The target was a thioredoxin from Bacteroidota: MSQKFQELINSERPVLIDFFATWCQPCKVQSSVLTSVKENVGEKARIVKIDVDQFPAIAAEYGVRGVPTLAIFKNGQLLWKESGVHDVNTLTNLLNQHA

The starting binder was a nanobody (VHH): EVQLVESGGGLVQPGGSLTLSCAASGFTFSDNGMAWYRQAPGKKRELVAGISSGGDTTYADSVKGRFTISRDNAKNSVYLQMNSLRAEDTAVYYCAANVLIGRTRPFGIIYWGQGTLVTVSS

Here is the predicted structure of the unmutated complex.
Amino acid sequence: MSQKFQELINSERPVLIDFFATWCQPCKVQSSVLTSVKENVGEKARIVKIDVDQFPAIAAEYGVRGVPTLAIFKNGQLLWKESGVHDVNTLTNLLNQHA
Amino acid sequence: EVQLVESGGGLVQPGGSLTLSCAASGFTFSDNGMAWYRQAPGKKRELVAGISSGGDTTYADSVKGRFTISRDNAKNSVYLQMNSLRAEDTAVYYCAANVLIGRTRPFGIIYWGQGTLVTVSS
């Protein structure tokens, strides 16, 4: 579990992690935003969703106490982490900045 | 202060039914997702059923078709109807709430009740 996650975040491209729960309504809003973000960034970044009920140890490791929580990693380093719904322009700009 | 108080647990025979209730206070109930989790002895806590503020439901595969989650926003309560109970359903059942905070970027912190014991035994 955490080794597969470590391999994911060791990417040379920025990786946006969306920590979510299936019963969380703001998480559904964030998921729609991420579809647009992926269209904007294409292959310059990866976008991956992590269900905190399926992977509670990963969520705990990064102090995720609420959902949605977004984090950006590159080369194994946490570059940015913020709770709450973020809009398309904010996330696109963050991912391009680190691309 | 967020409070979640579960009730309705008890001893029931295999094949029987039981309804769990959770009374919530300290937050705007209708704006928040609610869930039931359970923890059997020696096992990790697992999601049983969830209901979003918009009414969308989700269920663990092991309980689909047998358990139904519902909410009553007027009573600030969430319920778990458990039918066709099996010995493997024996666990402490916890009410959980995804309590929204943050006015410009909504997100929810997960709060837990103290639990109610359900024992399924002949």

The site centered on the target's Trp23, in a loop leading to a helix that carries Gln25, Pro26 and Lys28. It extended to the loops around Asp53, Val67 and Val85. The nanobody met it with all three of its binding loops (CDR1, CDR2 and CDR3) and with framework residues Tyr37 and Leu47. Numbering is sequential along each chain and follows no antibody scheme.

Each candidate was made from the best design so far, called the reference, and compared with it. All structures and outcomes here were computed predictions, and none was tested by experiment.

## Candidate 1: Pro106→Thr

Pro106, in CDR3, shared a backbone hydrogen bond with the target's Val85. The Pro106→Thr variant was predicted to bind more strongly and became the reference. Threonine kept the bond and also rested against Val85. The binder's Phe107 gained contact with target Val67, while its Arg105 let go of Gly84 and His86. Removing the rigid proline ring may have let the loop settle more comfortably.

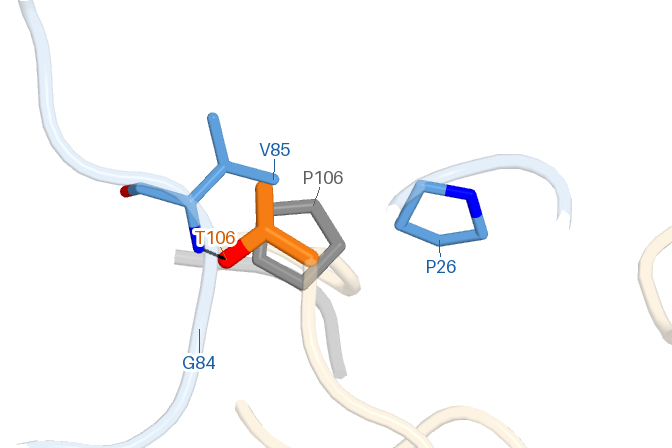
Pro106→Thr is shown with the old side chain in gray, the new one in orange, and target Pro26, Gly84 and Val85 in blue. Each close-up shows one of several predicted models, with close polar atoms joined by dashes; the text goes by what most predictions agree on, which may be fewer bonds.

## Candidate 2: Ile109→Arg

Ile109 of CDR3 only grazed the target's Arg65 and Gly66. With arginine there, binding was expected to be poorer, and the reference stood. The new side chain put a positive charge near target Arg65, so repulsion was a plausible cause.

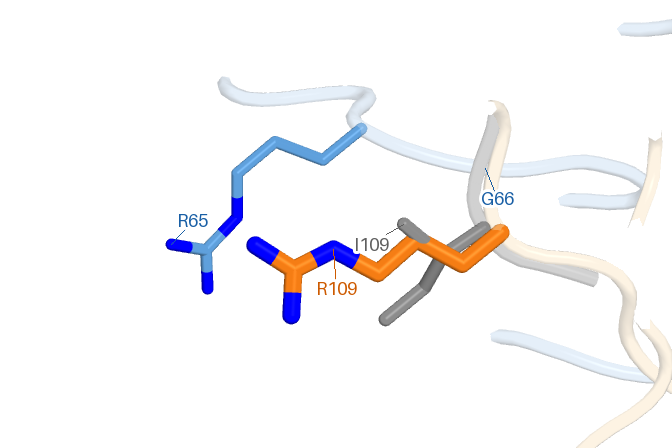
Ile109→Arg is shown beside target Arg65 and Gly66.

## Candidate 3: Asn98→Leu

Asn98 of CDR3 lay against the target's Trp23. Leucine brought a predicted gain in affinity and was carried forward. It touched target Cys24 and Val67 as well as Trp23, although the binder's Thr106 lost its backbone bond to Val85. Leucine is close to asparagine in size but nonpolar, which probably suited this hydrophobic patch.

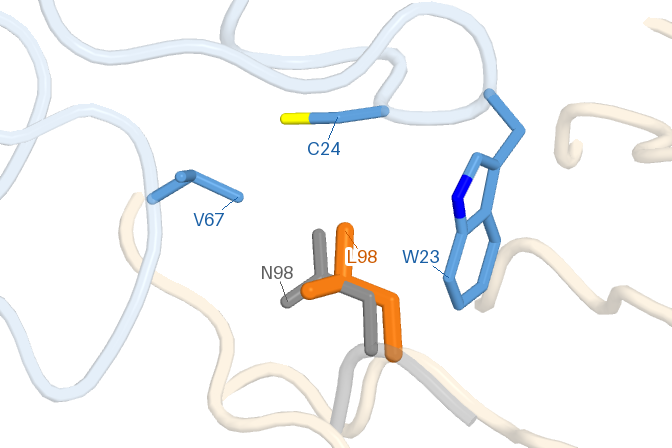
Asn98→Leu is shown with target Trp23, Cys24 and Val67.

## Candidate 4: Ala96→Met

Ala96, at the base of CDR3, made light contact with target Trp23. Methionine was modelled as strongly unfavorable and was dropped. It added no real contact with Trp23, while the binder's Tyr37 lost its hold on that residue and Leu47 parted from target Asp53. New framework contacts with target Gln54 did not compensate. The longer side chain probably crowded its neighbors.

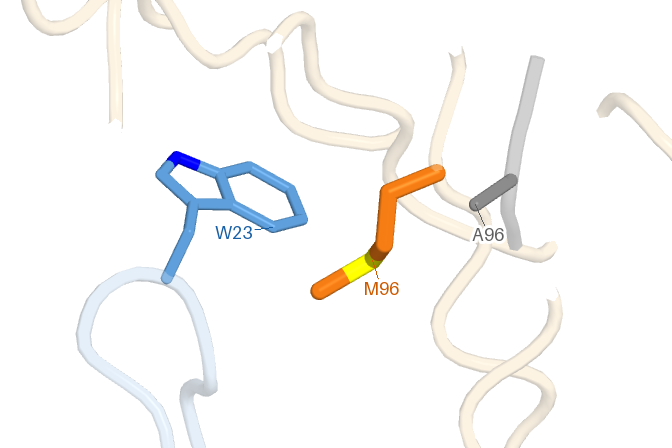
Ala96→Met is shown near target Trp23.

## Candidate 5: Gly108→Ser

Gly108 of CDR3 was hydrogen-bonded to target Val67, backbone to backbone. Incorporating serine was predicted to reduce affinity sharply, so glycine stayed. The bond survived, and the contacts did not explain the loss. Glycine can adopt backbone angles that strain other residues, and the loop may have needed that freedom.

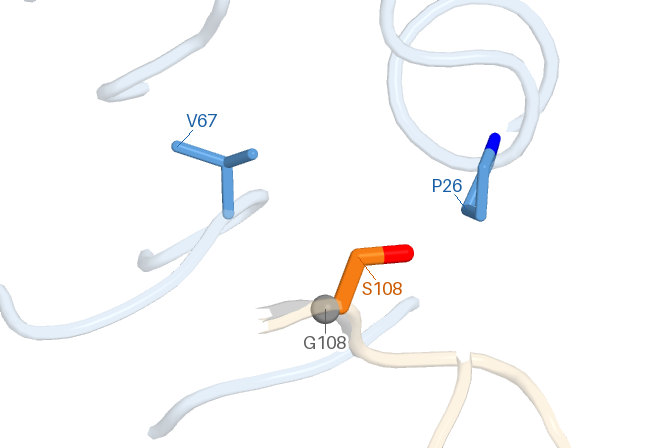
Gly108→Ser is shown with target Pro26 and Val67.

## Candidate 6: Ala35→Ser

Ala35, in CDR1, rested against target Trp23. The serine variant was computed to bind less strongly and was set aside. Contact with Trp23 remained, but a hydroxyl is costly to pull out of water without a new bonding partner, which may have made it a poorer neighbor for the ring.

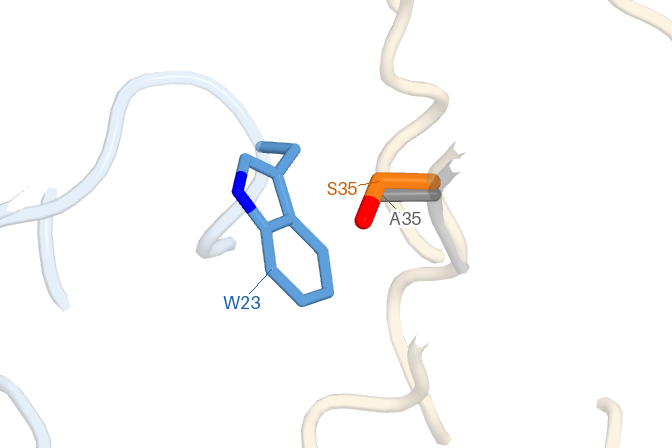
Ala35→Ser is shown beside target Trp23.

## Candidate 7: Leu98→Gln

The binder's Leu98 touched target Trp23, Cys24 and Val67. With glutamine in its place, binding was expected to be far poorer, and leucine was retained. Glutamine still met Trp23 and Cys24, but traded the packing against Val67 for a hydrogen bond to its backbone. As with asparagine, a polar amide seemed worth less here than nonpolar surface.

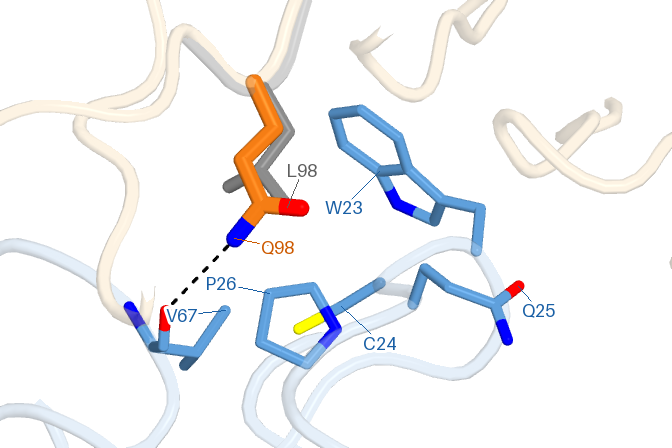
Leu98→Gln is shown among target Trp23, Cys24, Gln25, Pro26 and Val67.

## Candidate 8: Phe107→Pro

Phe107 of CDR3 lay across target Gly66, Val67, Ser83 and Gly84. Proline gave a large predicted loss of affinity and was not kept. It made no consistent contact with the target. Glycines leave the target's backbone exposed to a flat aromatic ring, and proline probably could not cover that surface.

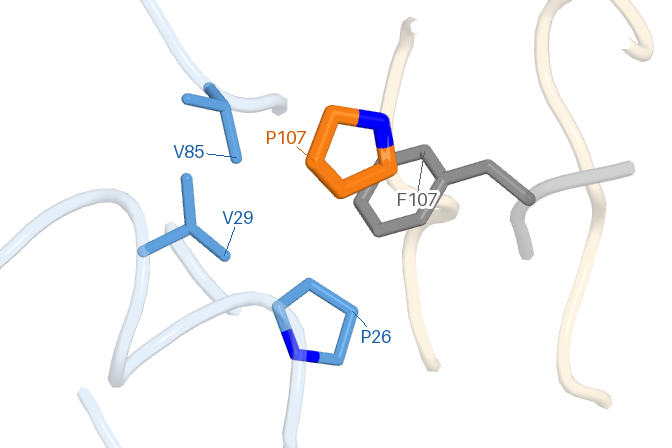
Phe107→Pro is shown with target Pro26, Val29 and Val85, with the old binder laid onto the new pose.

## Candidate 9: Phe107→Asn

The same phenylalanine, spanning the target's Gly66 and Gly84 loops, was next replaced by asparagine. This was modelled as strongly unfavorable, and the reference stood. The binder took a different pose, with Asn107 touching target Gly84 and Val85 and hydrogen-bonding to the Val85 backbone. A small polar group apparently could not stand in for the broad ring.

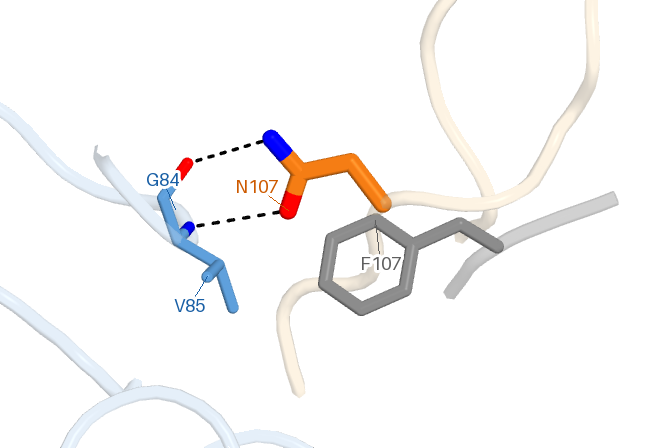
Phe107→Asn is shown with target Gly84 and Val85, with the old binder overlaid on the new pose.

## Candidate 10: Ala97→Val

Ala97 of CDR3 only brushed target Trp23. Incorporating valine was predicted to reduce affinity greatly, so alanine stayed. Valine had no stable contact with the target, and the pose changed. Its branched side chain may have disturbed the base of CDR3, affecting the interface indirectly.

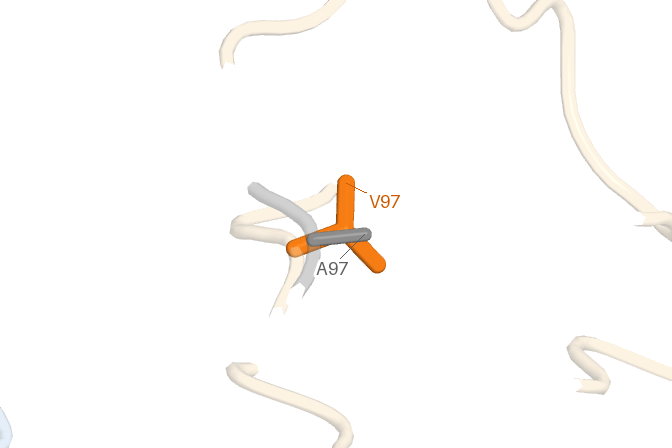
Ala97→Val is shown with the old binder laid onto the new pose and no target residue close enough to draw.

## Candidate 11: Ala35→Phe

This substitution put an aromatic ring where the binder's Ala35 met target Trp23. The variant was predicted to bind far less strongly and was discarded. No reliable binding arrangement emerged, so its contacts could not be interpreted. Most likely the ring did not fit a space that had held a methyl group.

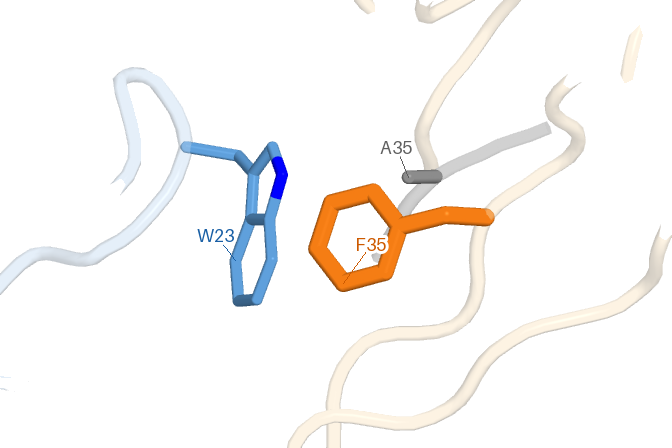
Ala35→Phe is shown with target Trp23.

## Candidate 12: Gly54→Arg and Ile110→Phe

Gly54 of CDR2 scarcely reached target Gln25, and Ile110 of CDR3 lay against Trp23. With both substitutions, binding was expected to be better, and the pair entered the reference. Arg54 leaned on Gln25, which lost its hydrogen bond to the binder's Ser52. Phe110 reached target Ala21, Trp23, Val52, Gly66 and Val67. That wider coverage was an appealing explanation, but neither substitution was tried alone, so the credit could not be divided.

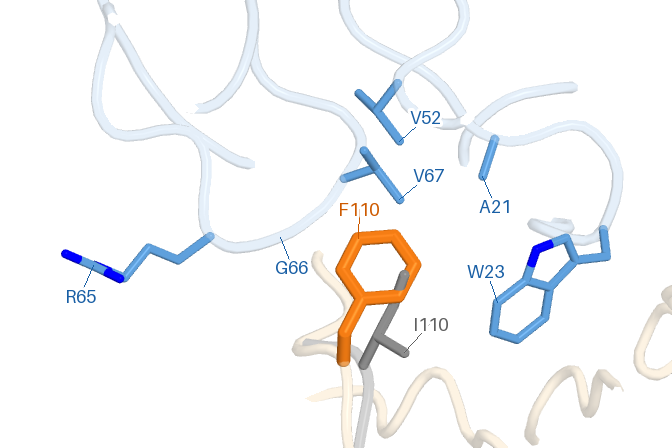
Ile110→Phe is shown among target Ala21, Trp23, Val52, Arg65, Gly66 and Val67.

## Candidate 13: Ile109→Arg

The binder's Ile109, still only skimming target Arg65 and Gly66, was again changed to arginine. The result was a predicted affinity gain, and it was carried forward. Arg109 itself hardly touched the target, but neighboring Phe110 gained contact and a backbone hydrogen bond with Arg65. The close approach of like charges seen in candidate 2 did not appear. The loop perhaps sat differently in the new reference, letting the same substitution have the opposite effect.

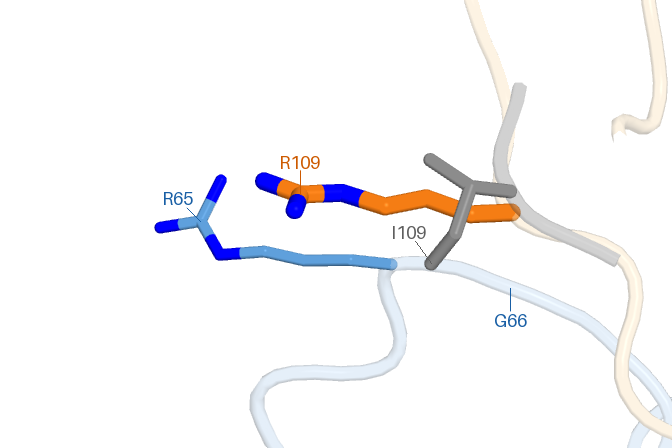
Ile109→Arg is shown with target Arg65 and Gly66.

## Candidate 14: Ala35→Met

The binder's Ala35, beside target Trp23, was exchanged for the long, flexible methionine. This was computed to be strongly unfavorable, and alanine remained. Met35 touched Trp23, but framework Tyr37 and Leu47 both lost contact with it, and the Tyr37 hydrogen bond went too. Thr106 regained its backbone bond to target Val85, to little avail. Extra bulk probably pushed the tryptophan away from its framework partners.

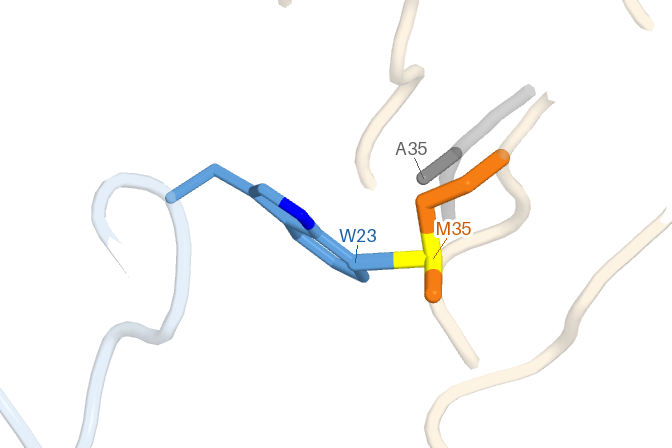
Ala35→Met is shown beside target Trp23.

## Candidate 15: Gly108→Arg

The binder's Gly108 held target Val67 through its backbone alone. Incorporating arginine was predicted to reduce affinity, and the reference was unchanged. Arg108 kept the bond and reached target Pro26, but the binder's Leu100 lost its own contact there. The substitution seemed to swap one contact for another while giving up glycine's flexibility.

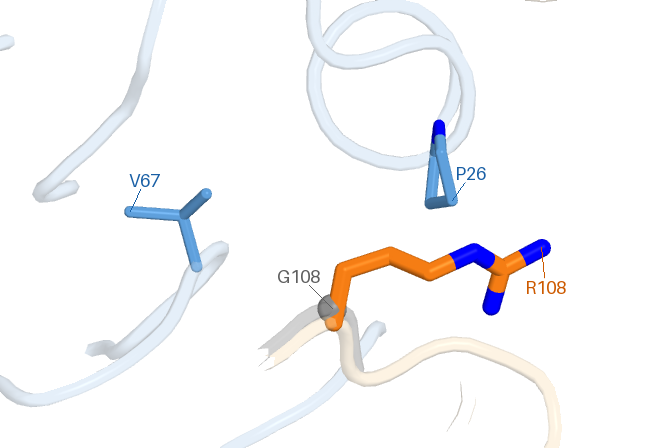
Gly108→Arg is shown with target Pro26 and Val67.

## Candidate 16: Gly108→Leu

Leucine was then tried at Gly108, the backbone partner of target Val67. This variant was predicted to bind much less strongly and was dropped. It also kept the bond and took over target Pro26 from Leu100, while Thr106 lost a hydrogen bond to the target's Val85 backbone. Small, charged and hydrophobic replacements had all fared worse, with arginine the mildest, suggesting a need for glycine's backbone freedom more than a simple size limit.

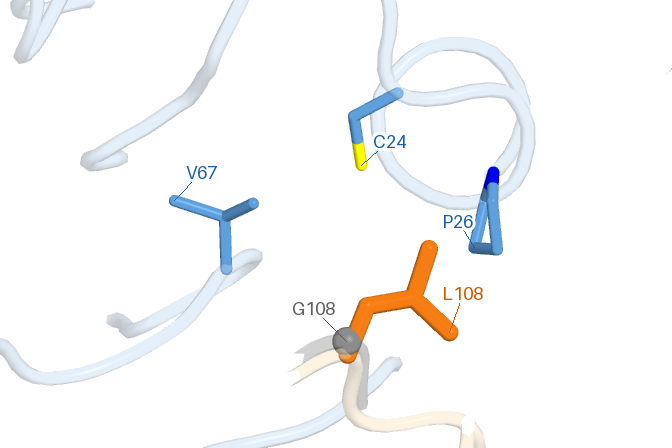
Gly108→Leu is shown with target Cys24, Pro26 and Val67.

## Candidate 17: Arg54→Lys and Phe110→Glu

The binder's Arg54 touched target Gln25, while Phe110 covered Trp23, Val52 and Arg65 through Val67. With lysine and glutamate in their places, binding was expected to be far poorer, and neither was kept. Lys54 still met Gln25. Glu110 retained the backbone bond to Arg65, but lost the ring's packing and brought a negative charge near target Asp53. Glutamate was therefore the likelier cause, although the pair was never separated.

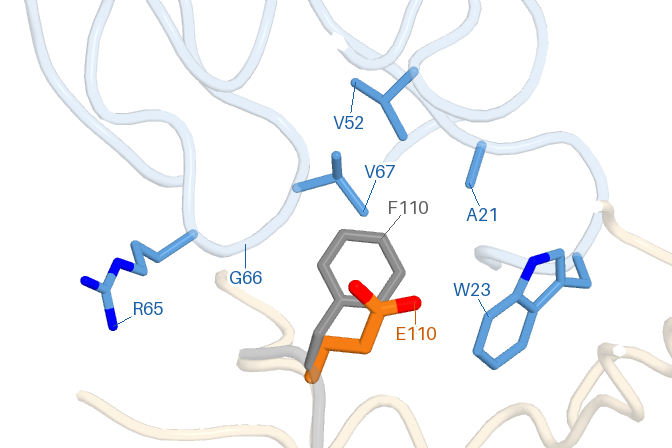
Phe110→Glu is shown among target Ala21, Trp23, Val52, Arg65, Gly66 and Val67.

## Candidate 18: Gly33→Ala

Gly33 of CDR1 had only glancing contact with target Trp23. Alanine left predicted affinity about level and was not adopted. Its methyl group met Trp23, but in CDR2, Arg54 left target Gln25, Thr58 left Thr22, and Asp56 lost its salt bridge to Lys28. The gain and the losses may have cancelled.

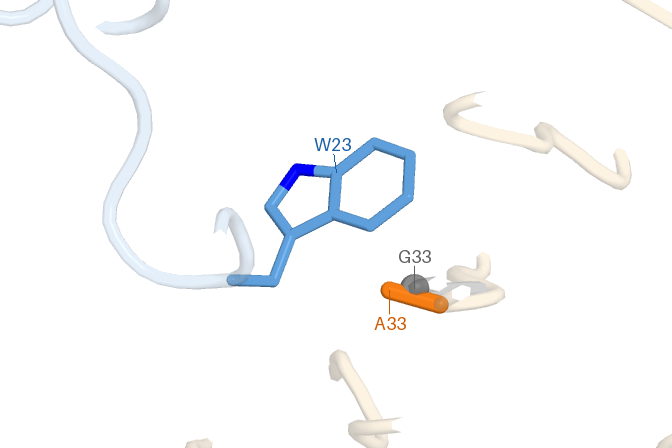
Gly33→Ala is shown beside target Trp23.

## The final design and what the target favored

The best design was candidate 13, which carried Gly54→Arg, Asn98→Leu, Pro106→Thr, Ile109→Arg and Ile110→Phe. It was predicted to bind far better than the starting nanobody, and its interface was modelled with confidence.

Its sequence was: EVQLVESGGGLVQPGGSLTLSCAASGFTFSDNGMAWYRQAPGKKRELVAGISSRGDTTYADSVKGRFTISRDNAKNSVYLQMNSLRAEDTAVYYCAALVLIGRTRTFGRFYWGQGTLVTVSS

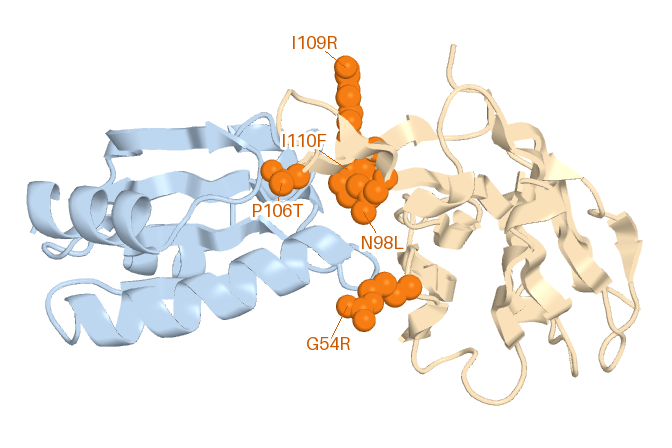
The final complex is shown with the target in pale blue, the binder in pale orange, and side chains that differ from the start as orange spheres.

The predictions favored a close, largely nonpolar enclosure for the target's Trp23. On the binder, this meant small alanines at 35, 96 and 97, Tyr37 and Leu47 left undisturbed, and leucine in preference to an amide at 98. Phenylalanine at 110 completed the enclosure, although that position was only ever changed together with 54.

Along the target's Val67 and Val85 loops, they favored a binder with threonine over proline at 106, an aromatic ring at 107 and glycine at 108, with backbone hydrogen bonds from 108 and 110. Arginine at 109 helped only once Arg54 and Phe110 were present. At the rim, the binder's Arg54, Asp56, Thr58 and Leu100 met target Gln25, Lys28, Thr22 and Pro26, respectively, but their separate contributions were untested.

The predictions disfavored added bulk at 35, 96 or 97, every replacement tried for Gly108, polar groups in place of nonpolar packing, and like charges close to the target's Arg65 or Asp53.